The binder, an antibody Fv, covered a surface of the DUF3892 domain-containing protein made up of its largely hydrophobic C-terminal segment and the neighbouring strands and loops.

Target sequence: MAEYRISGVWKNSDGVITAYAFHTVTGPNKLTRAQKKTKAEAIATVELKGNHTITWLWNYKTSRFELGEKVTVVGTGNNKYLRSNPDNQLTDNLGHLINFDWIAP

Starting design: VH: QVQLQQSAAELARPGASVKMSCKASGYNFIMYSMHWVKQRPGQGLEWIGYILALVDLIEYNQNFKDKTTLTADKSSSTAYMQLNSLTSEDSAVYYCARLNPRGALDYWGQGTLVTVSA VL: DIVLTQSPASLAVSLGQRATISCRASESLLKDGRIVLNWFQQTPGQPPKLLIYGASNLFSGVPARFSGSGSGTDFSLNIHPMEEDDTAMYFCQQAKRLPFTFGGGTKLEIK

All structures and changes in binding were computed, and none was measured in the laboratory. Binder residues carry the prefix H: (heavy chain) or L: (light chain) and are numbered sequentially along each chain; target residues have no prefix. Each design was compared with its parent, the best design up to that point.

The first design changed H:serine 33 to glutamate in CDR-H1, where the serine hydrogen-bonded to the backbone of Ile103. The mutation was notable for greatly impairing predicted binding. No reliable pose emerged, possibly because a long, charged side chain could not fit against the target backbone.

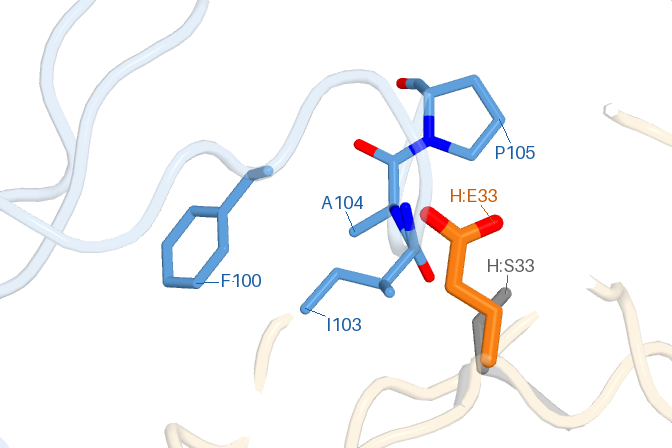
H:serine 33 (gray) to glutamate (orange), overlaid on the parent's pose, with target Phe100, Ile103, Ala104 and Pro105 in blue. These views use one predicted model apiece and draw its polar contacts as dashes; the discussion ignores those that don't recur across predictions.

The next design combined H:tyrosine 32 to isoleucine, H:leucine 52 to glutamate and L:phenylalanine 100 to tyrosine. H:Tyr32 had no stable contact, H:Leu52 lay against target Phe100 and Ala104, and L:Phe100 met Pro105. The upshot was far worse predicted binding, with no dependable pose. Burying a charge at H:52 was a plausible cause, though it was not tested alone.

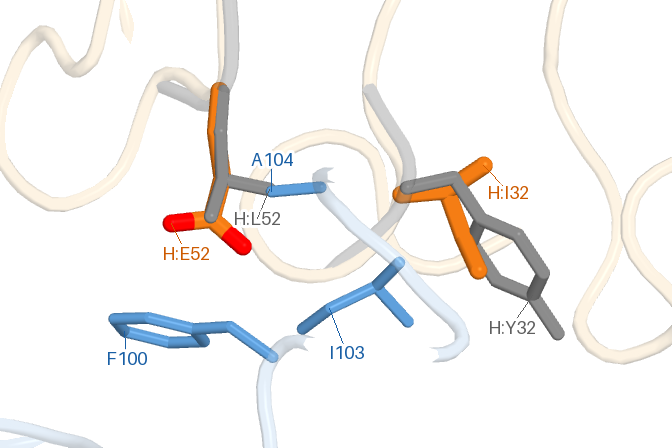
H:leucine 52 to glutamate and H:tyrosine 32 to isoleucine, overlaid on the parent's pose beside Phe100, Ile103 and Ala104.

In CDR-L3, L:phenylalanine 100 to leucine replaced the ring resting on Pro105. This design was expected to bind about as tightly as the parent, which was retained. Leucine made no lasting contact and H:Met31 lost Tyr60, suggesting that neither interaction was essential.

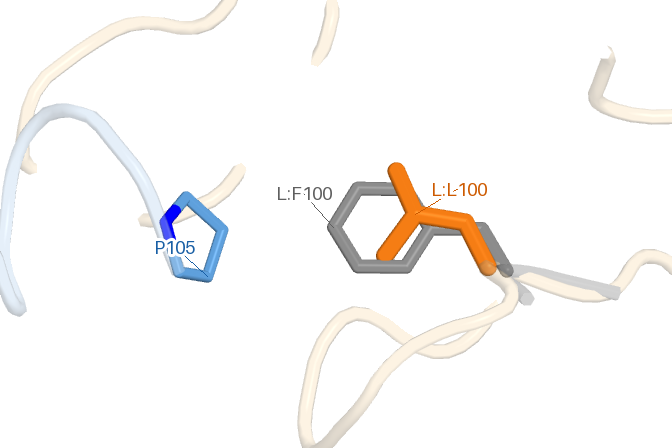
L:phenylalanine 100 to leucine, with Pro105.

In CDR-H3, H:leucine 99 to proline altered another residue bordering Pro105. Relative to the parent, the modelled interaction was weaker. Proline did not maintain the contact, probably because its compact ring lacked leucine's reach.

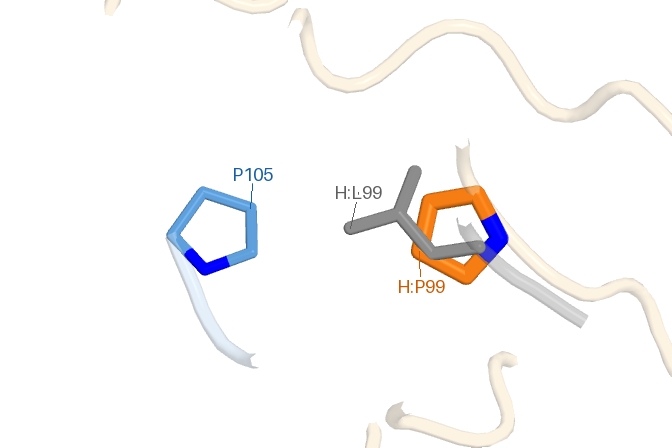
H:leucine 99 to proline, with Pro105.

L:lysine 31 to isoleucine changed a CDR-L1 residue that only grazed Pro105. Here the mutation sharply lowered predicted binding and left the pose uncertain. So slight a contact did not explain the loss, although lysine's charge or flexibility may have mattered.

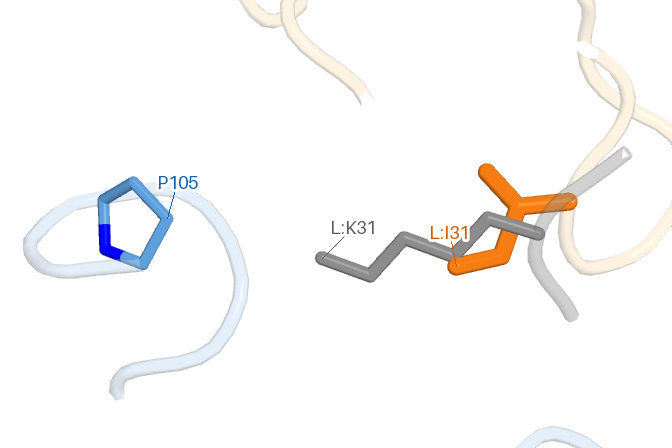
L:lysine 31 to isoleucine, with Pro105.

H:serine 33 to proline revisited the hydrogen-bond partner of Ile103. The computed effect was a large impairment. Proline touched Trp102 and Ile103 but lacked the hydrogen bond. H:Tyr50 gained contact with Ile103 while losing its bond to Ala104 and its packing against Pro105, and H:Leu52 lost Ala104. The new packing apparently could not replace these interactions.

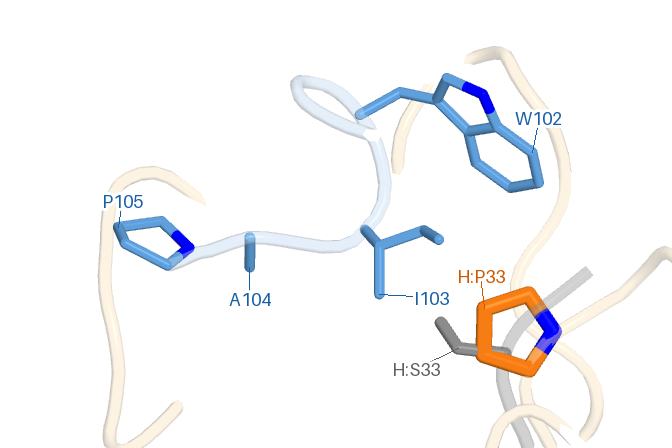
H:serine 33 to proline, with Trp102 through Pro105.

In CDR-H2, H:leucine 54 to phenylalanine enlarged a residue seated against Trp58 and Phe65. It merited attention because predicted binding fell steeply. The binder could not be placed with confidence, perhaps because the ring crowded these aromatic neighbours.

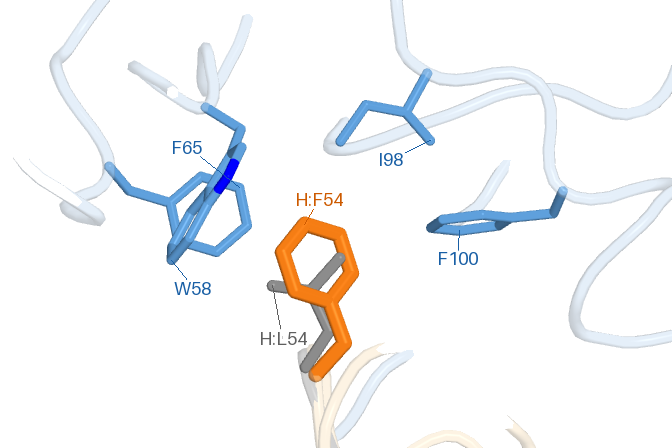
H:leucine 54 to phenylalanine, with Trp58, Phe65, Ile98 and Phe100.

H:serine 33 to methionine put a long, nonpolar side chain in place of the residue bonded to Ile103. The result was a design predicted to bind far worse. Its pose was unresolved, consistent with a site needing a small hydrogen-bonding residue.

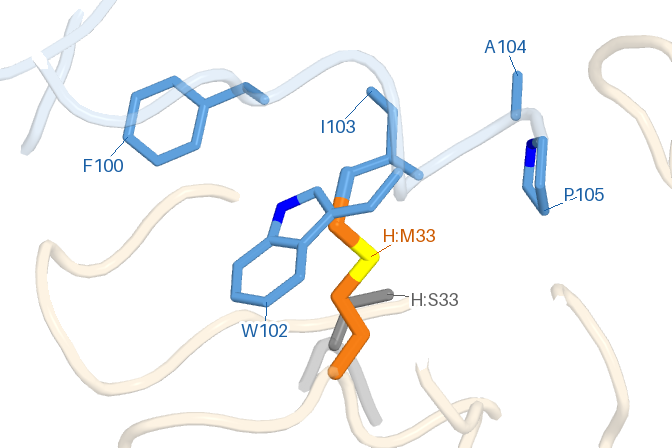
H:serine 33 to methionine, with Phe100 and Trp102 through Pro105.

H:serine 33 to threonine added a methyl group at the same Ile103 contact. This design was expected to bind more tightly, and it became the parent. Threonine kept the hydrogen bond and picked up contact with Ala104, which H:Leu52 gave up. Unlike glutamate, proline or methionine, it retained a hydroxyl, which probably let it add packing without sacrificing the bond.

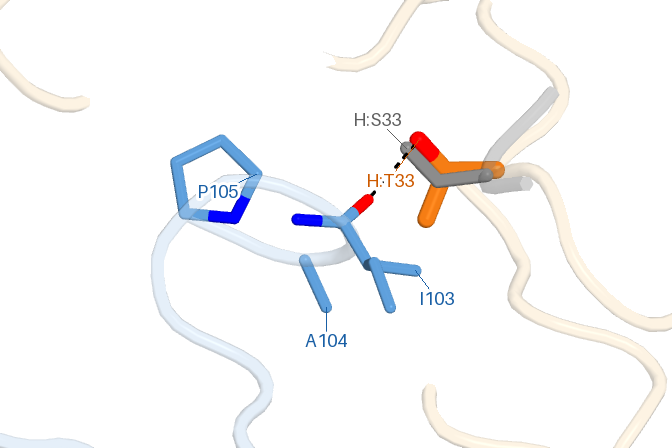
H:serine 33 to threonine, with Ile103, Ala104 and Pro105.

H:tyrosine 50 to tryptophan replaced a CDR-H2 residue that lay against Ala104 and Pro105 and hydrogen-bonded to the backbone of both. Compared with the parent, the predicted interaction was much weaker. No convincing pose formed, plausibly because the bulkier indole could not reproduce the hydroxyl's bonds.

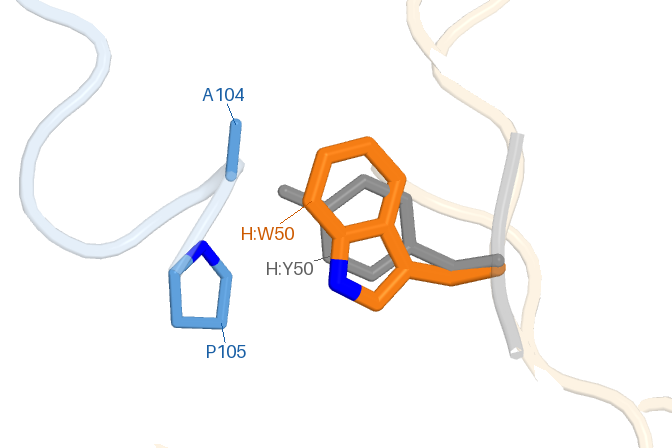
H:tyrosine 50 to tryptophan, with Ala104 and Pro105.

H:leucine 99 to glycine removed a side chain adjoining Pro105. Here the mutation lowered predicted binding. Like proline, glycine held no steady contact, supporting a role for leucine's nonpolar reach.

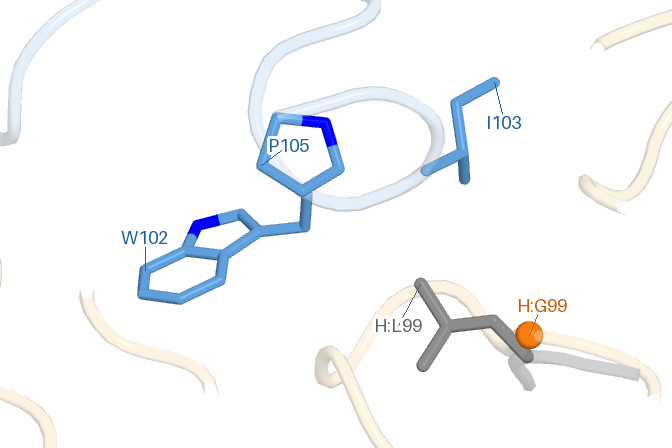
H:leucine 99 to glycine, with Trp102, Ile103 and Pro105.

H:glycine 103 to threonine added a side chain where CDR-H3 brushed Trp102. The prediction was an impairment. Threonine made no stable contact, and Trp102 gained H:Pro101 but lost L:Lys31 and L:Val36. The added bulk may have disturbed how that tryptophan sat against the light chain.

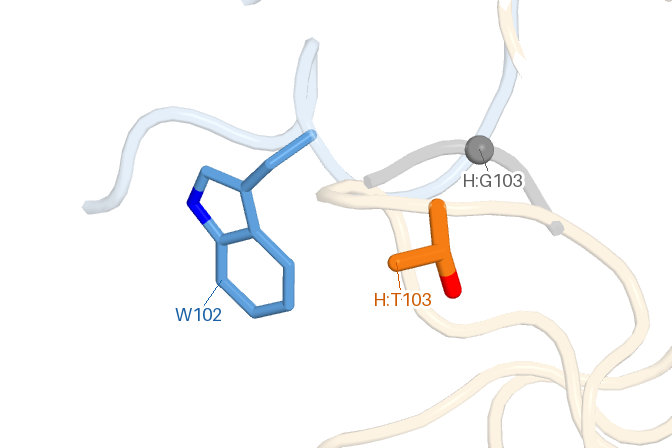
H:glycine 103 to threonine, with Trp102.

H:leucine 57 to isoleucine reshaped a CDR-H2 residue touching Trp10 and Ala34. This conservative mutation was of interest because it severely impaired predicted binding. Isoleucine kept both contacts and added Phe100 and Ala104, so the contacts did not account for the result.

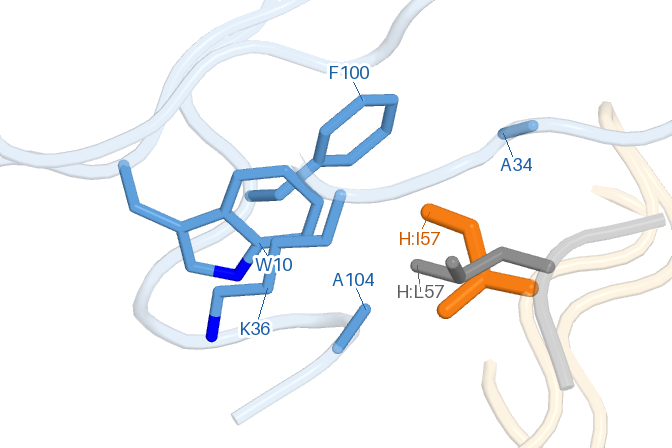
H:leucine 57 to isoleucine, with Trp10, Ala34, Phe100 and Ala104.

L:lysine 31 to arginine changed a residue that, in the current parent, rested against Trp102. The outcome was better predicted binding, and the mutation was carried forward. Arginine kept that contact and formed a salt bridge with Asp101 and a hydrogen bond to its backbone, while H:Leu54 gained target Phe100. The guanidinium group probably offered polar contacts that lysine had not reached and isoleucine could not make.

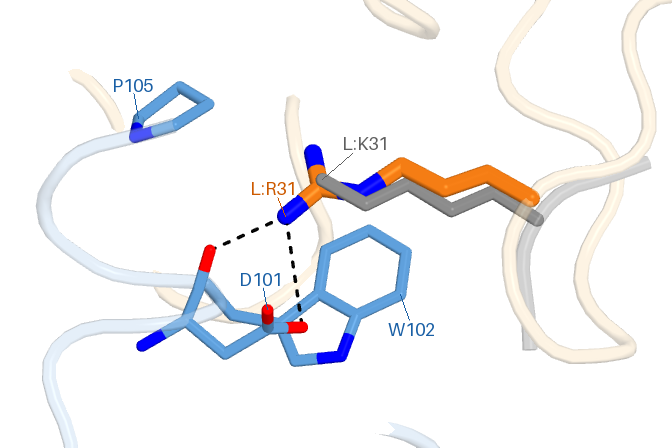
L:lysine 31 to arginine, with Asp101, Trp102 and Pro105.

Another design combined H:leucine 52 to valine, H:leucine 99 to phenylalanine and L:phenylalanine 100 to aspartate. H:Leu52 had contacted target Phe100 and Ile103, and the other two Pro105. The design was expected to bind far more weakly than the parent, and its pose was undetermined. A charge beside Pro105 or mismatched side-chain sizes could have contributed, but the effects were inseparable.

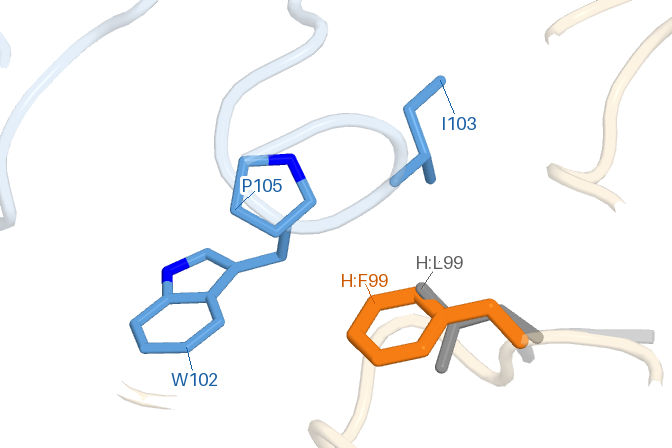
H:leucine 99 to phenylalanine, with Trp102, Ile103 and Pro105.

L:leucine 98 to tryptophan enlarged a CDR-L3 residue flanking Pro105. Relative to the parent, the modelled interaction was much weaker. Tryptophan still met Pro105, but H:Tyr50 no longer packed there, suggesting that the large ring had disrupted the fit.

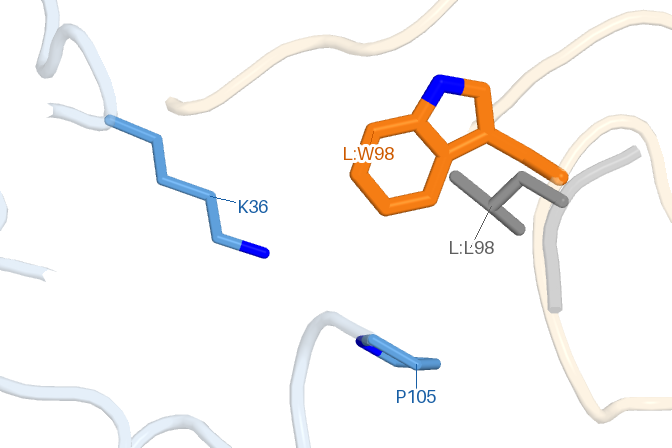
L:leucine 98 to tryptophan, with Lys36 and Pro105.

H:arginine 102 to lysine altered a CDR-H3 residue in marginal contact with Trp102. Here predicted binding held about steady, and the parent was kept. Lysine had no persistent contact, as might be expected at a peripheral position.

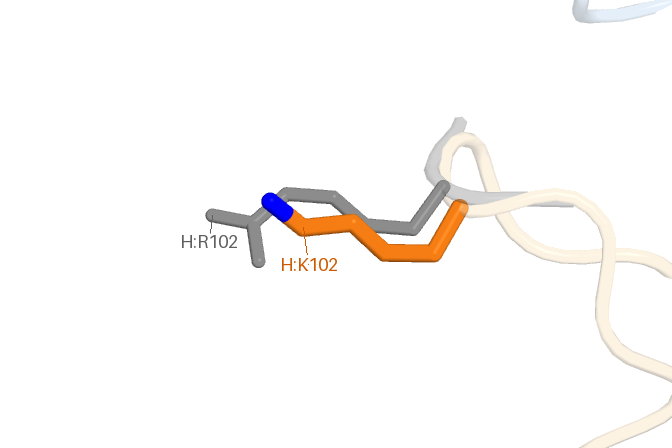
H:arginine 102 to lysine, with no target residue near enough to be drawn.

H:methionine 31 to phenylalanine, H:leucine 52 to phenylalanine and H:proline 101 to arginine were introduced together. H:Met31 had skimmed Trp58, Tyr60 and Ile103, H:Leu52 had lain against Phe100 and Ile103, and H:Pro101 had grazed Trp102. The computed effect was an improvement, and all three were kept. H:Phe31 packed against Trp58 and Tyr60, H:Phe52 added Ala104 to the leucine's contacts, and H:Arg101 met Ile103. H:Asp56 gained a salt bridge with Arg33 and L:Asp32 gained hydrogen bonds to Ser13, while L:Arg31 lost its bond to the Asp101 backbone. Fuller hydrophobic packing may have helped, but no single mutation could be credited.

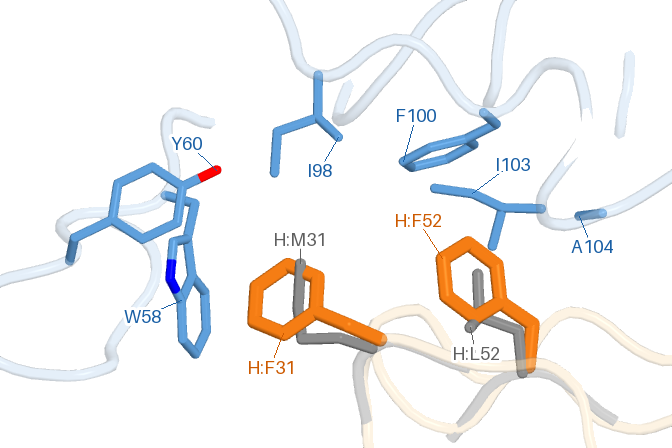
H:leucine 52 to phenylalanine and H:methionine 31 to phenylalanine, with Trp58, Tyr60, Phe100, Ile103 and Ala104.

This design was the best overall and was predicted, with a confidently modelled interface, to bind far better than the starting design. It differed by H:Phe31, H:Thr33, H:Phe52, H:Arg101 and L:Arg31.

Final design: VH: QVQLQQSAAELARPGASVKMSCKASGYNFIFYTMHWVKQRPGQGLEWIGYIFALVDLIEYNQNFKDKTTLTADKSSSTAYMQLNSLTSEDSAVYYCARLNRRGALDYWGQGTLVTVSA VL: DIVLTQSPASLAVSLGQRATISCRASESLLRDGRIVLNWFQQTPGQPPKLLIYGASNLFSGVPARFSGSGSGTDFSLNIHPMEEDDTAMYFCQQAKRLPFTFGGGTKLEIK

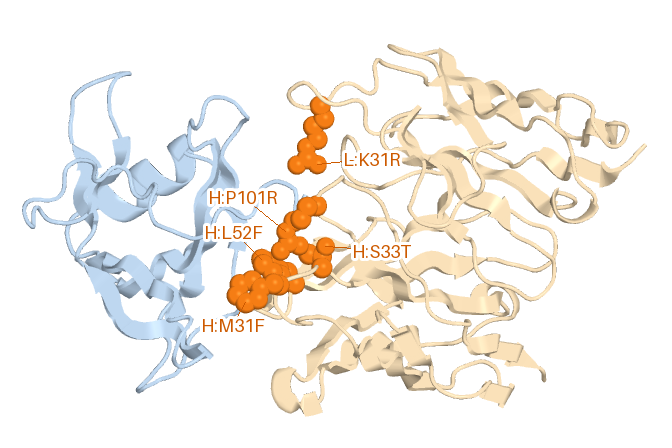
The final complex, with the target in pale blue, the binder in pale orange and the mutated side chains as orange spheres.

Overall, the predictions favoured a binder that enclosed the target from Phe100 to Pro105 while hydrogen-bonding to its backbone. They preferred a small hydroxyl-bearing residue at H:33, best threonine, along with tyrosine at H:50, leucines at H:99 and L:98 around Pro105, and arginine at L:31 beside Asp101 and Trp102. On the adjoining aromatic surface they favoured leucines at H:54 and H:57, and phenylalanines at H:31 and H:52 as a set with arginine at H:101. They disfavoured larger rings at H:50, H:54 and L:98, isoleucine at H:57 or L:31, threonine in place of H:Gly103, long side chains or proline at H:33, and designs that placed acidic residues against the hydrophobic parts of the C-terminal segment.